User: The target is ribosomal RNA large subunit methyltransferase H from a Clostridiales bacterium.

Target sequence: MPVTVIAVGKMGDMYAQAAQQYVTRLQPYDKVRVVEVPDQREPDKPVPALMERAMDKEGQAILSHIKPQDHVIALCIEGRCMHSPGFARRMGELRDAGKTVVFVIGGSLGLHEQVLKRADQTLSLSDMTFPHQLARVMLLEQIYRAYKILAGERYHK

Starting minibinder: MTPRERGEEALRLVRRMAATRSPRLYARYRRRVLELLRQLLAGGDDWEAGDWFRAAFFAYSQEEARR

This is the structural model for those sequences.
């Protein structure tokens, strides 16, 4: 099952190292790739129109990587919180249905409404807000755990 | 060191990072935290190592964001 993670913004060294290690660990299970979209600078003057324009630009860039047939899962705090076994079950259902899965992670500005409207479902990694770089690493780690669970590997001791 | 010992030490050091006013001590603590995080990450197939990595990395990331 092809999996794409579209994420806004660049990653610092430790975040990039952790993300790359999980991508490498995922190779035996499935093709997982990360697509990085440039973040928009938060306006110096937080006028609503300027904020909307910045979010809209990020949203358009995100949507440009999404095909009509893609199953889109947007990460947001309002999304459904899933434990690892529940997430693994959902990933297995999407794989069995022959879906191409696209995860979307916003930057510091969050996700524009147009991206949320395109999403087929939403997901929350926690009730707490993650910094966007951390969210990317945590998502990749959860995908890795999901594939290990689906392969019948032990996930608790 | 076990994954628990590494995780607990990393969390302790993050608290010291938050408390110190010395840039030199902050850098020393940060360097050690990053080393412990790499060791936890290298424990790949160990679910406990993964859990401690997540907890310690979350704490480290919050401290970095605060600064």
């Amino acid at each position: 099952m092809p999996v794409t993670v579209i994420a806004v913004g660049k990653m610092g060294d430790m975040y990039a190292q952790a993300a790359q290690q999980y991508v490498t660990r995922l190779q035996p299970y499935d093709k997982v790739r990360v697509v990085e979209v440039p973040d928009q600078r938060e306006p110096d003057k937080p006028v609503p129109a300027l904020m909307e324009r910045a979010m809209d630009k990020e949203g358009q860039a995100i949507l440009s990587h999404i095909k009509p047939q893609d199953h889109v899962i947007a990460l947001c705090i309002e999304g459904r919180c899933m434990h690892s076994p529940g997430f693994a079950r959902r990933m297995g259902e999407l794989r069995d249905a022959g879906k191409t899965v696209v995860f979307v992670i916003g930057g510091s500005l969050g996700l524009h409404e147009q991206v949320l409207k395109r999403a087929d479902q939403t997901l929350s990694l926690s009730d707490m807000t993650f910094p966007h770089q951390l969210a990317r690493v945590m998502l990749l780690e959860q995908i890795y755990r999901a594939y290990k669970i689906l392969a019948g590997e032990r996930y608790h001791k | 060191m076990t994954p628990r010992e590494r995780g607990e030490e990393a969390l302790r050091l993050v608290r010291r990072m938050a408390a110190t006013r010395s840039p030199r001590l902050y850098a020393r603590y940060r360097r050690r935290v990053l080393e412990l995080l790499r060791q936890l990450l290298a424990g790949g197939d160990d679910w406990e190592a993964g859990d401690w990595f997540r907890a310690a990395f979350f704490a480290y990331s919050q401290e970095e964001a605060r600064r």

All structures and outcomes here are a model's predictions, plausible but untested by experiment. How does the binder mutation L41F fare?

Advisor: The calculation disfavors it. L41, in the binder's second helix, rests against target A18, Q21 and Y22, with a backbone hydrogen bond to R25. With phenylalanine there is no reliable predicted complex, perhaps because the rigid ring fits poorly there.

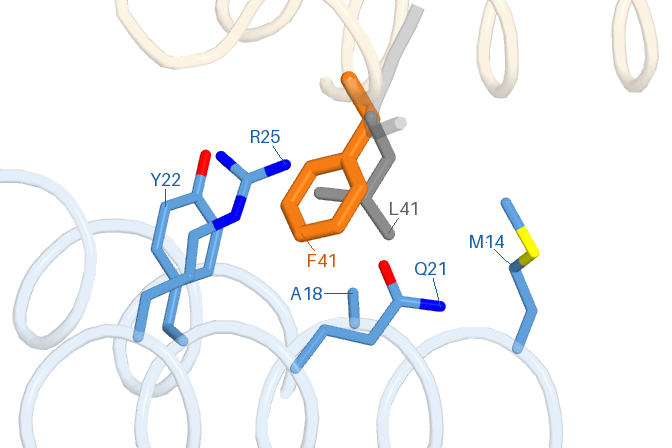
Binder L41F, with the old side chain gray, the new one orange, and target A18, Q21, Y22 and R25 blue. Here and below, any dashes link polar atoms that lie close in one sampled model; only those that persist from model to model count as bonds in the text.

User: What about Y60W?

Advisor: This candidate is favored and becomes the incumbent, the design that further mutations build on. Y60, in the binder's third helix, has no consistent partner, whereas tryptophan reaches target M14 and Y15. Covering that nonpolar surface probably outweighs the lost salt bridge between binder D45 and target K148.

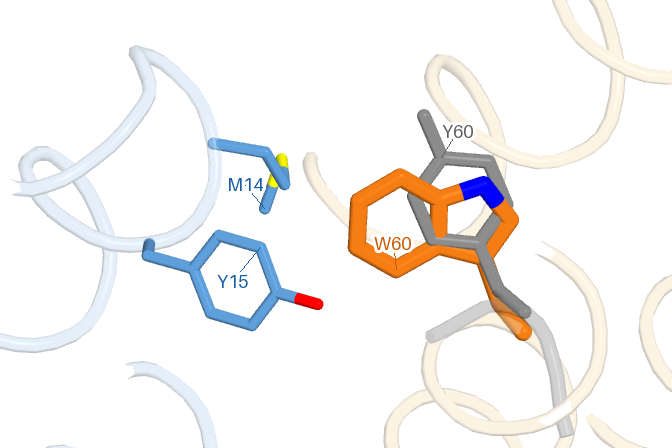
Y60W beside target M14 and Y15.

User: And L34F?

Advisor: It is disfavored. Both side chains touch target M14 from helix 2, so the ring finds no new partner, and the contacts leave the decline unexplained.

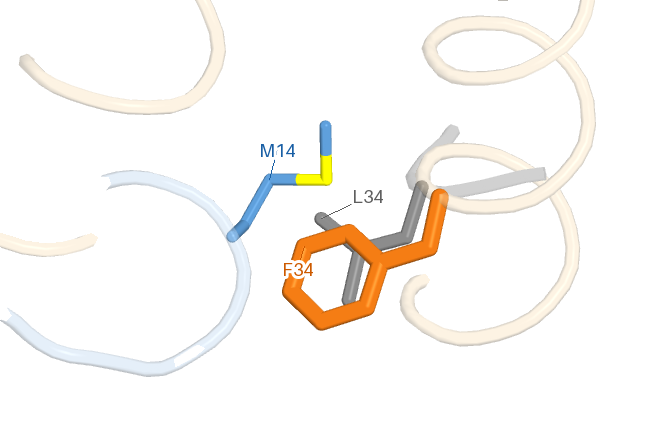
L34F beside target M14.

User: What does W47Y do?

Advisor: The calculation favors the incumbent. Binder W47, in helix 3, lies against target R145, K148 and R154 and hydrogen-bonds to the R154 backbone. Tyrosine keeps those neighbors and adds target Y155, while binder R38 gains a hydrogen bond to target Q17. The bond to R154 disappears, however, and may matter more.

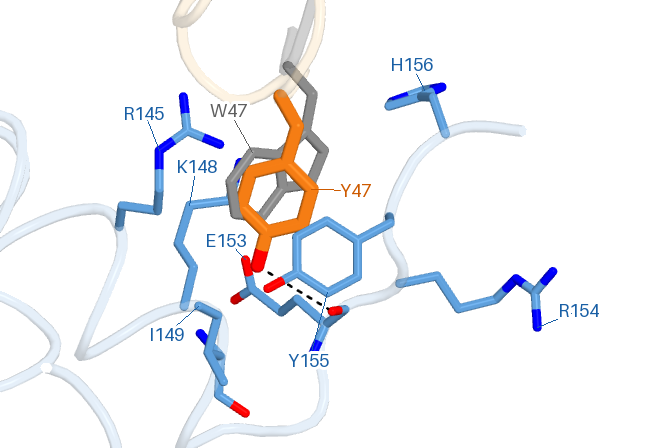
W47Y among target R145, K148, R154 and Y155.

User: How about G44W, in the binder's loop?

Advisor: This mutation is disfavored. Tryptophan keeps glycine's backbone hydrogen bond to target R25 and adds packing there. Binder L41 gains a backbone hydrogen bond to target Q21 but leaves Y22, and binder D45 loses its hydrogen bond to target Y144. The bulky ring may displace its neighbors.

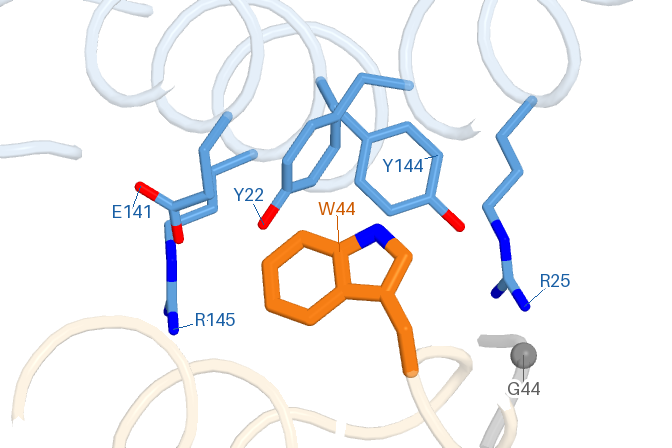
G44W near target Y22, R25 and Y144.

User: What happens with L41H?

Advisor: The calculation strongly disfavors it. Leucine's packing against target A18, Q21 and Y22 gives way to an uncertain placement of the binder. A polar ring probably suits this largely nonpolar patch poorly.

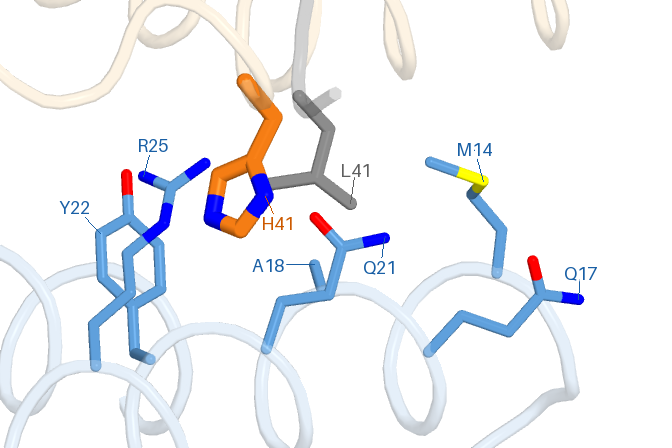
L41H near target A18, Q21, Y22 and R25.

User: And F57V?

Advisor: It is heavily disfavored. From helix 3, binder F57 sits among target M14, Y15, A18, L134 and V137. Valine yields no dependable complex, and is probably too short to fill this hydrophobic pocket.

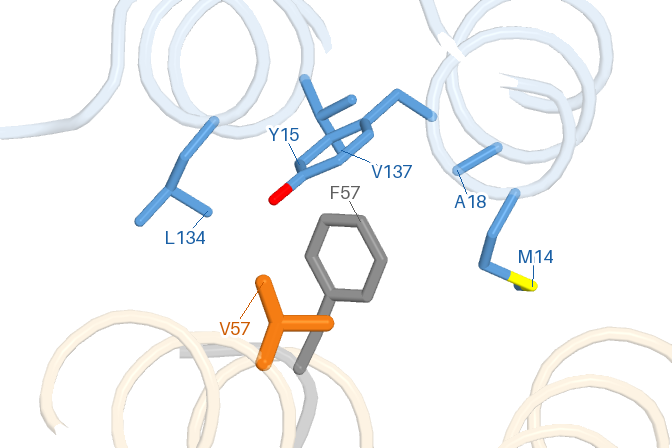
F57V laid onto the incumbent's pose, with target M14, Y15, A18, L134 and V137.

User: How does F53S compare?

Advisor: The incumbent is favored by a wide margin. Binder F53, also in helix 3, covers target A18 and Y22. With serine the model cannot place the binder reliably, suggesting that this nonpolar cover matters.

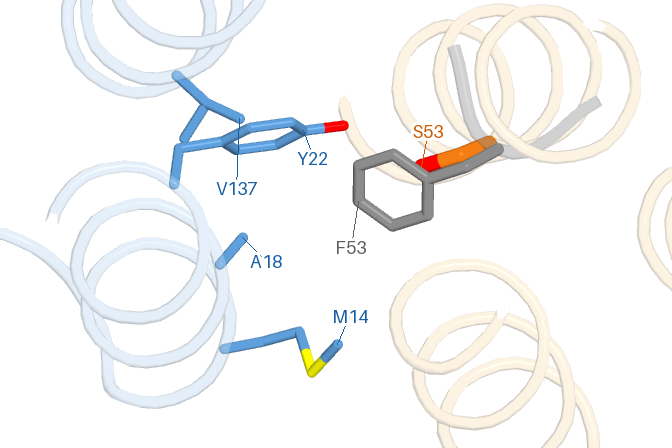
F53S near target A18 and Y22.

User: What about L41T?

Advisor: This candidate is strongly disfavored, and its docking is uncertain. Threonine is shorter and more polar than leucine. Together with the phenylalanine and histidine results, this suggests that target A18, Q21 and Y22 prefer both leucine's shape and its hydrophobicity.

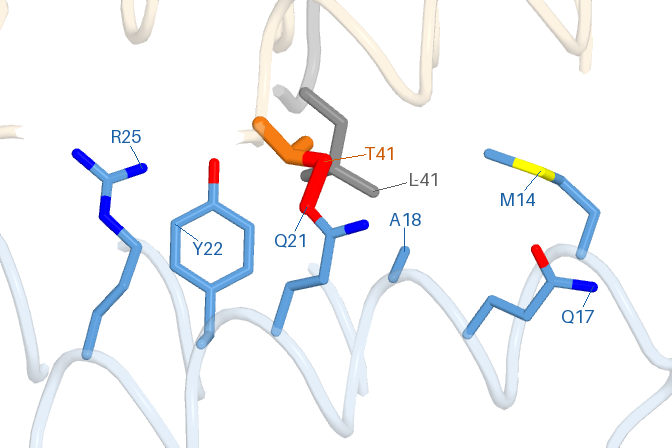
L41T near target A18, Q21, Y22 and R25.

User: And F57W?

Advisor: The calculation disfavors it sharply. No trustworthy arrangement replaces phenylalanine's fit among target M14, Y15, A18, L134 and V137. Since valine also fares badly, the pocket seems selective for size, with tryptophan too large.

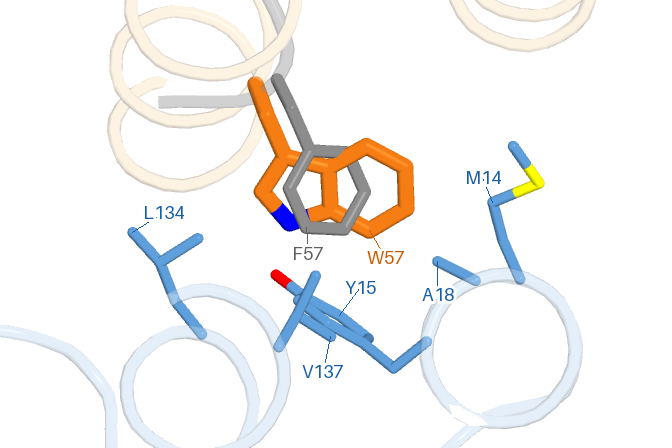
F57W among target M14, Y15, A18, L134 and V137.

User: What does R38D do?

Advisor: It is disfavored. In helix 2, binder R38 leans on target M14, while aspartate hydrogen-bonds to target Q17 instead. Arginine's long carbon stem may offer more than a polar bond that competes with water, though the charge reversal could also contribute.

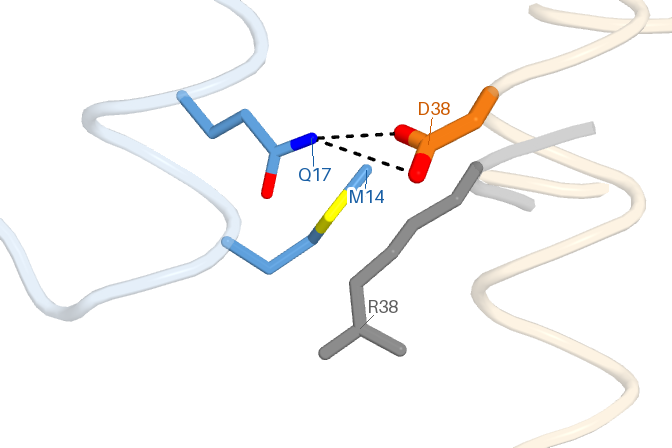
R38D beside target M14 and Q17.

User: How about F58Y?

Advisor: The calculation is essentially neutral, so the incumbent stays. Binder F58, in helix 3, touches target F130. Tyrosine keeps that contact and adds target L134, to no evident benefit.

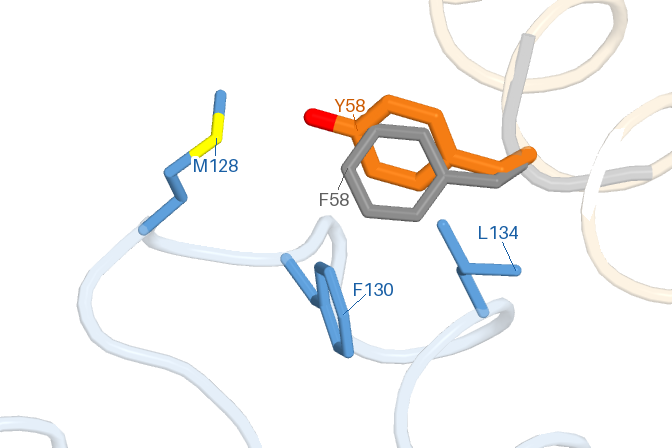
F58Y near target M128, F130 and L134.

User: And S61V?

Advisor: It is disfavored by a large margin. Binder S61, in helix 3, hydrogen-bonds to target Y15 and nestles against Y15 and L134. Valine leaves the binding mode unresolved, plausibly because it removes the hydroxyl and adds bulk.

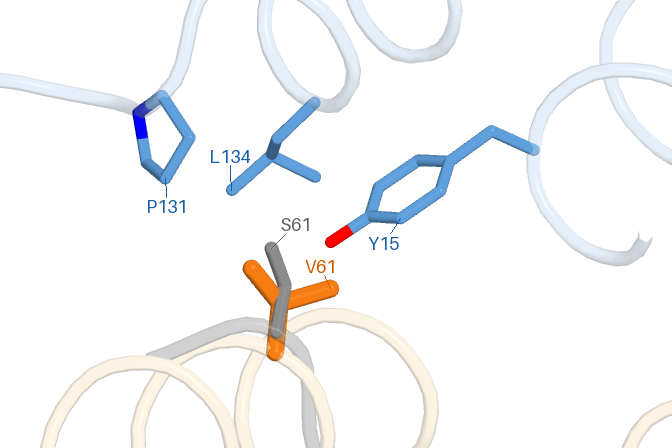
S61V near target Y15, P131 and L134.

User: What happens with F58V?

Advisor: The calculation strongly favors it, and it joins Y60W in the incumbent. Contact shifts from target F130 to L134. Tyrosine also reaches L134 without benefit, so the gain may come from shedding the ring and letting the helix settle more comfortably.

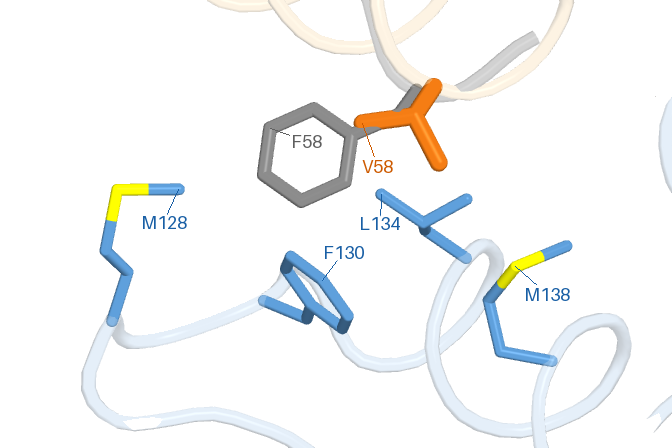
F58V near target M128, F130, L134 and M138.

User: What about F53D?

Advisor: This mutation is heavily disfavored. Binder F53 rests on target Y22 in the incumbent, and aspartate gives no credible complex. Burying a charge is costly, and the serine result likewise points to a need for nonpolar packing.

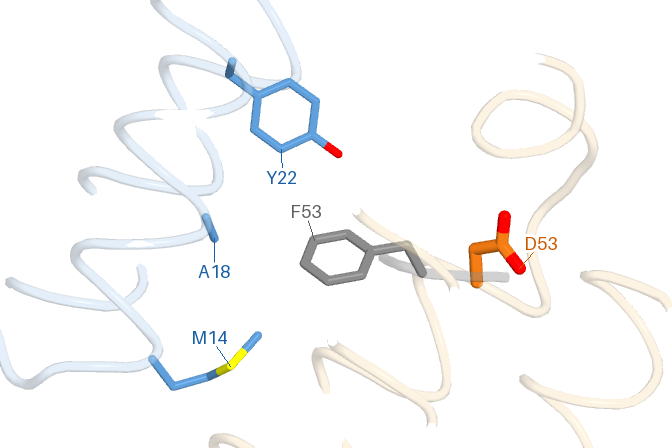
F53D laid onto the incumbent's pose, with target M14, A18 and Y22.

User: How does G44V fare?

Advisor: It is strongly favored and is carried into the incumbent. Glycine only grazes target R25 and Y144, whereas valine packs against Y22 and R25. Binder L41 gives up Y22 and its backbone hydrogen bond to R25, but that target arginine gains a hydrogen bond to the binder's A42 backbone and a salt bridge with binder D45. Binder W47 also reaches target E153. Unlike tryptophan, valine may be compact enough to support this rearrangement.

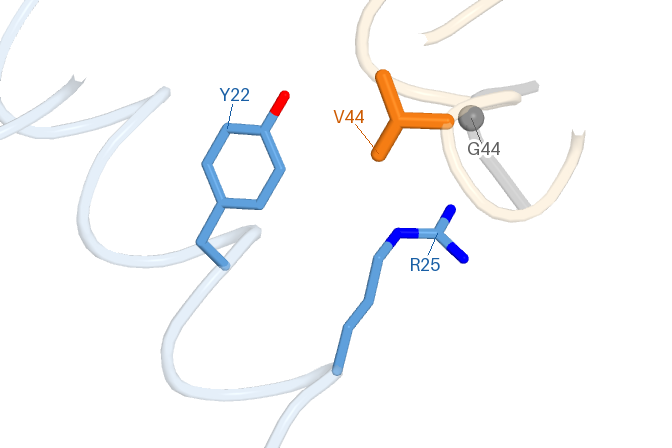
G44V beside target Y22 and R25.

User: And S61I?

Advisor: The calculation strongly disfavors it. Isoleucine still touches target Y15 and L134 but loses the hydrogen bond to Y15. Binder F53 leaves target Y22, and binder W47 loses its hold on target R154 while gaining a backbone hydrogen bond to R145. As with valine, extra bulk and the missing hydroxyl are the likely causes.

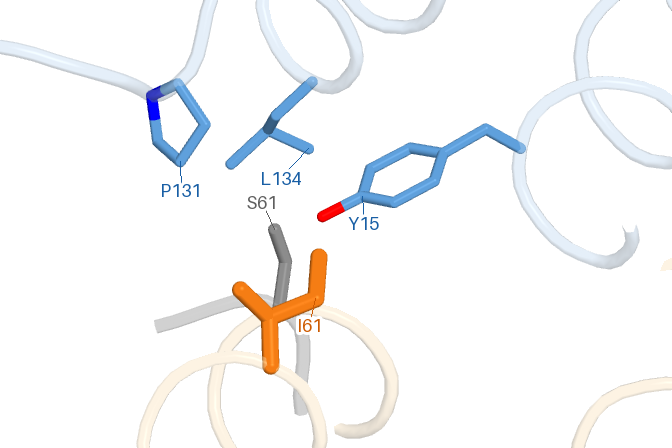
S61I near target Y15, P131 and L134.

User: Which design is best overall, and what does this target want from a binder?

Advisor: The calculation favors the design carrying G44V, F58V and Y60W, placing it far above the start.

Final sequence: MTPRERGEEALRLVRRMAATRSPRLYARYRRRVLELLRQLLAGVDDWEAGDWFRAAFVAWSQEEARR

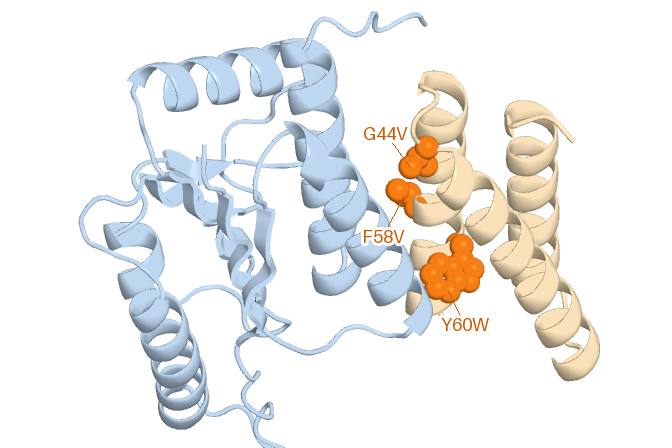
The whole complex, with the target pale blue, the binder pale orange, and the G44V, F58V and Y60W side chains as orange spheres.

The predictions favor a hydrophobic core with closely matched sizes. It rests on binder F57 in the pocket around target Y15, L134 and V137, binder F53 over target A18 and Y22, and binder L41 against target A18 and Q21. Binder L34, R38 and W60 cover target M14, while compact valines suit binder positions 44 and 58.

Around that core, they favor a small hydroxyl side chain at binder 61 for target Y15, and tryptophan at binder 47 for the target R154 backbone. Modelled salt bridges link binder D45 to target R25, binder D51 to target R145 and K157, and binder R54 to target E141, though no candidate mutates these residues.

On the binder, the predictions argue against polar replacements at 41 or 53, added rings at 34, 41 or 44, shrinking or enlarging F57, aspartate at 38, tyrosine at 47, and branched nonpolar side chains at 61.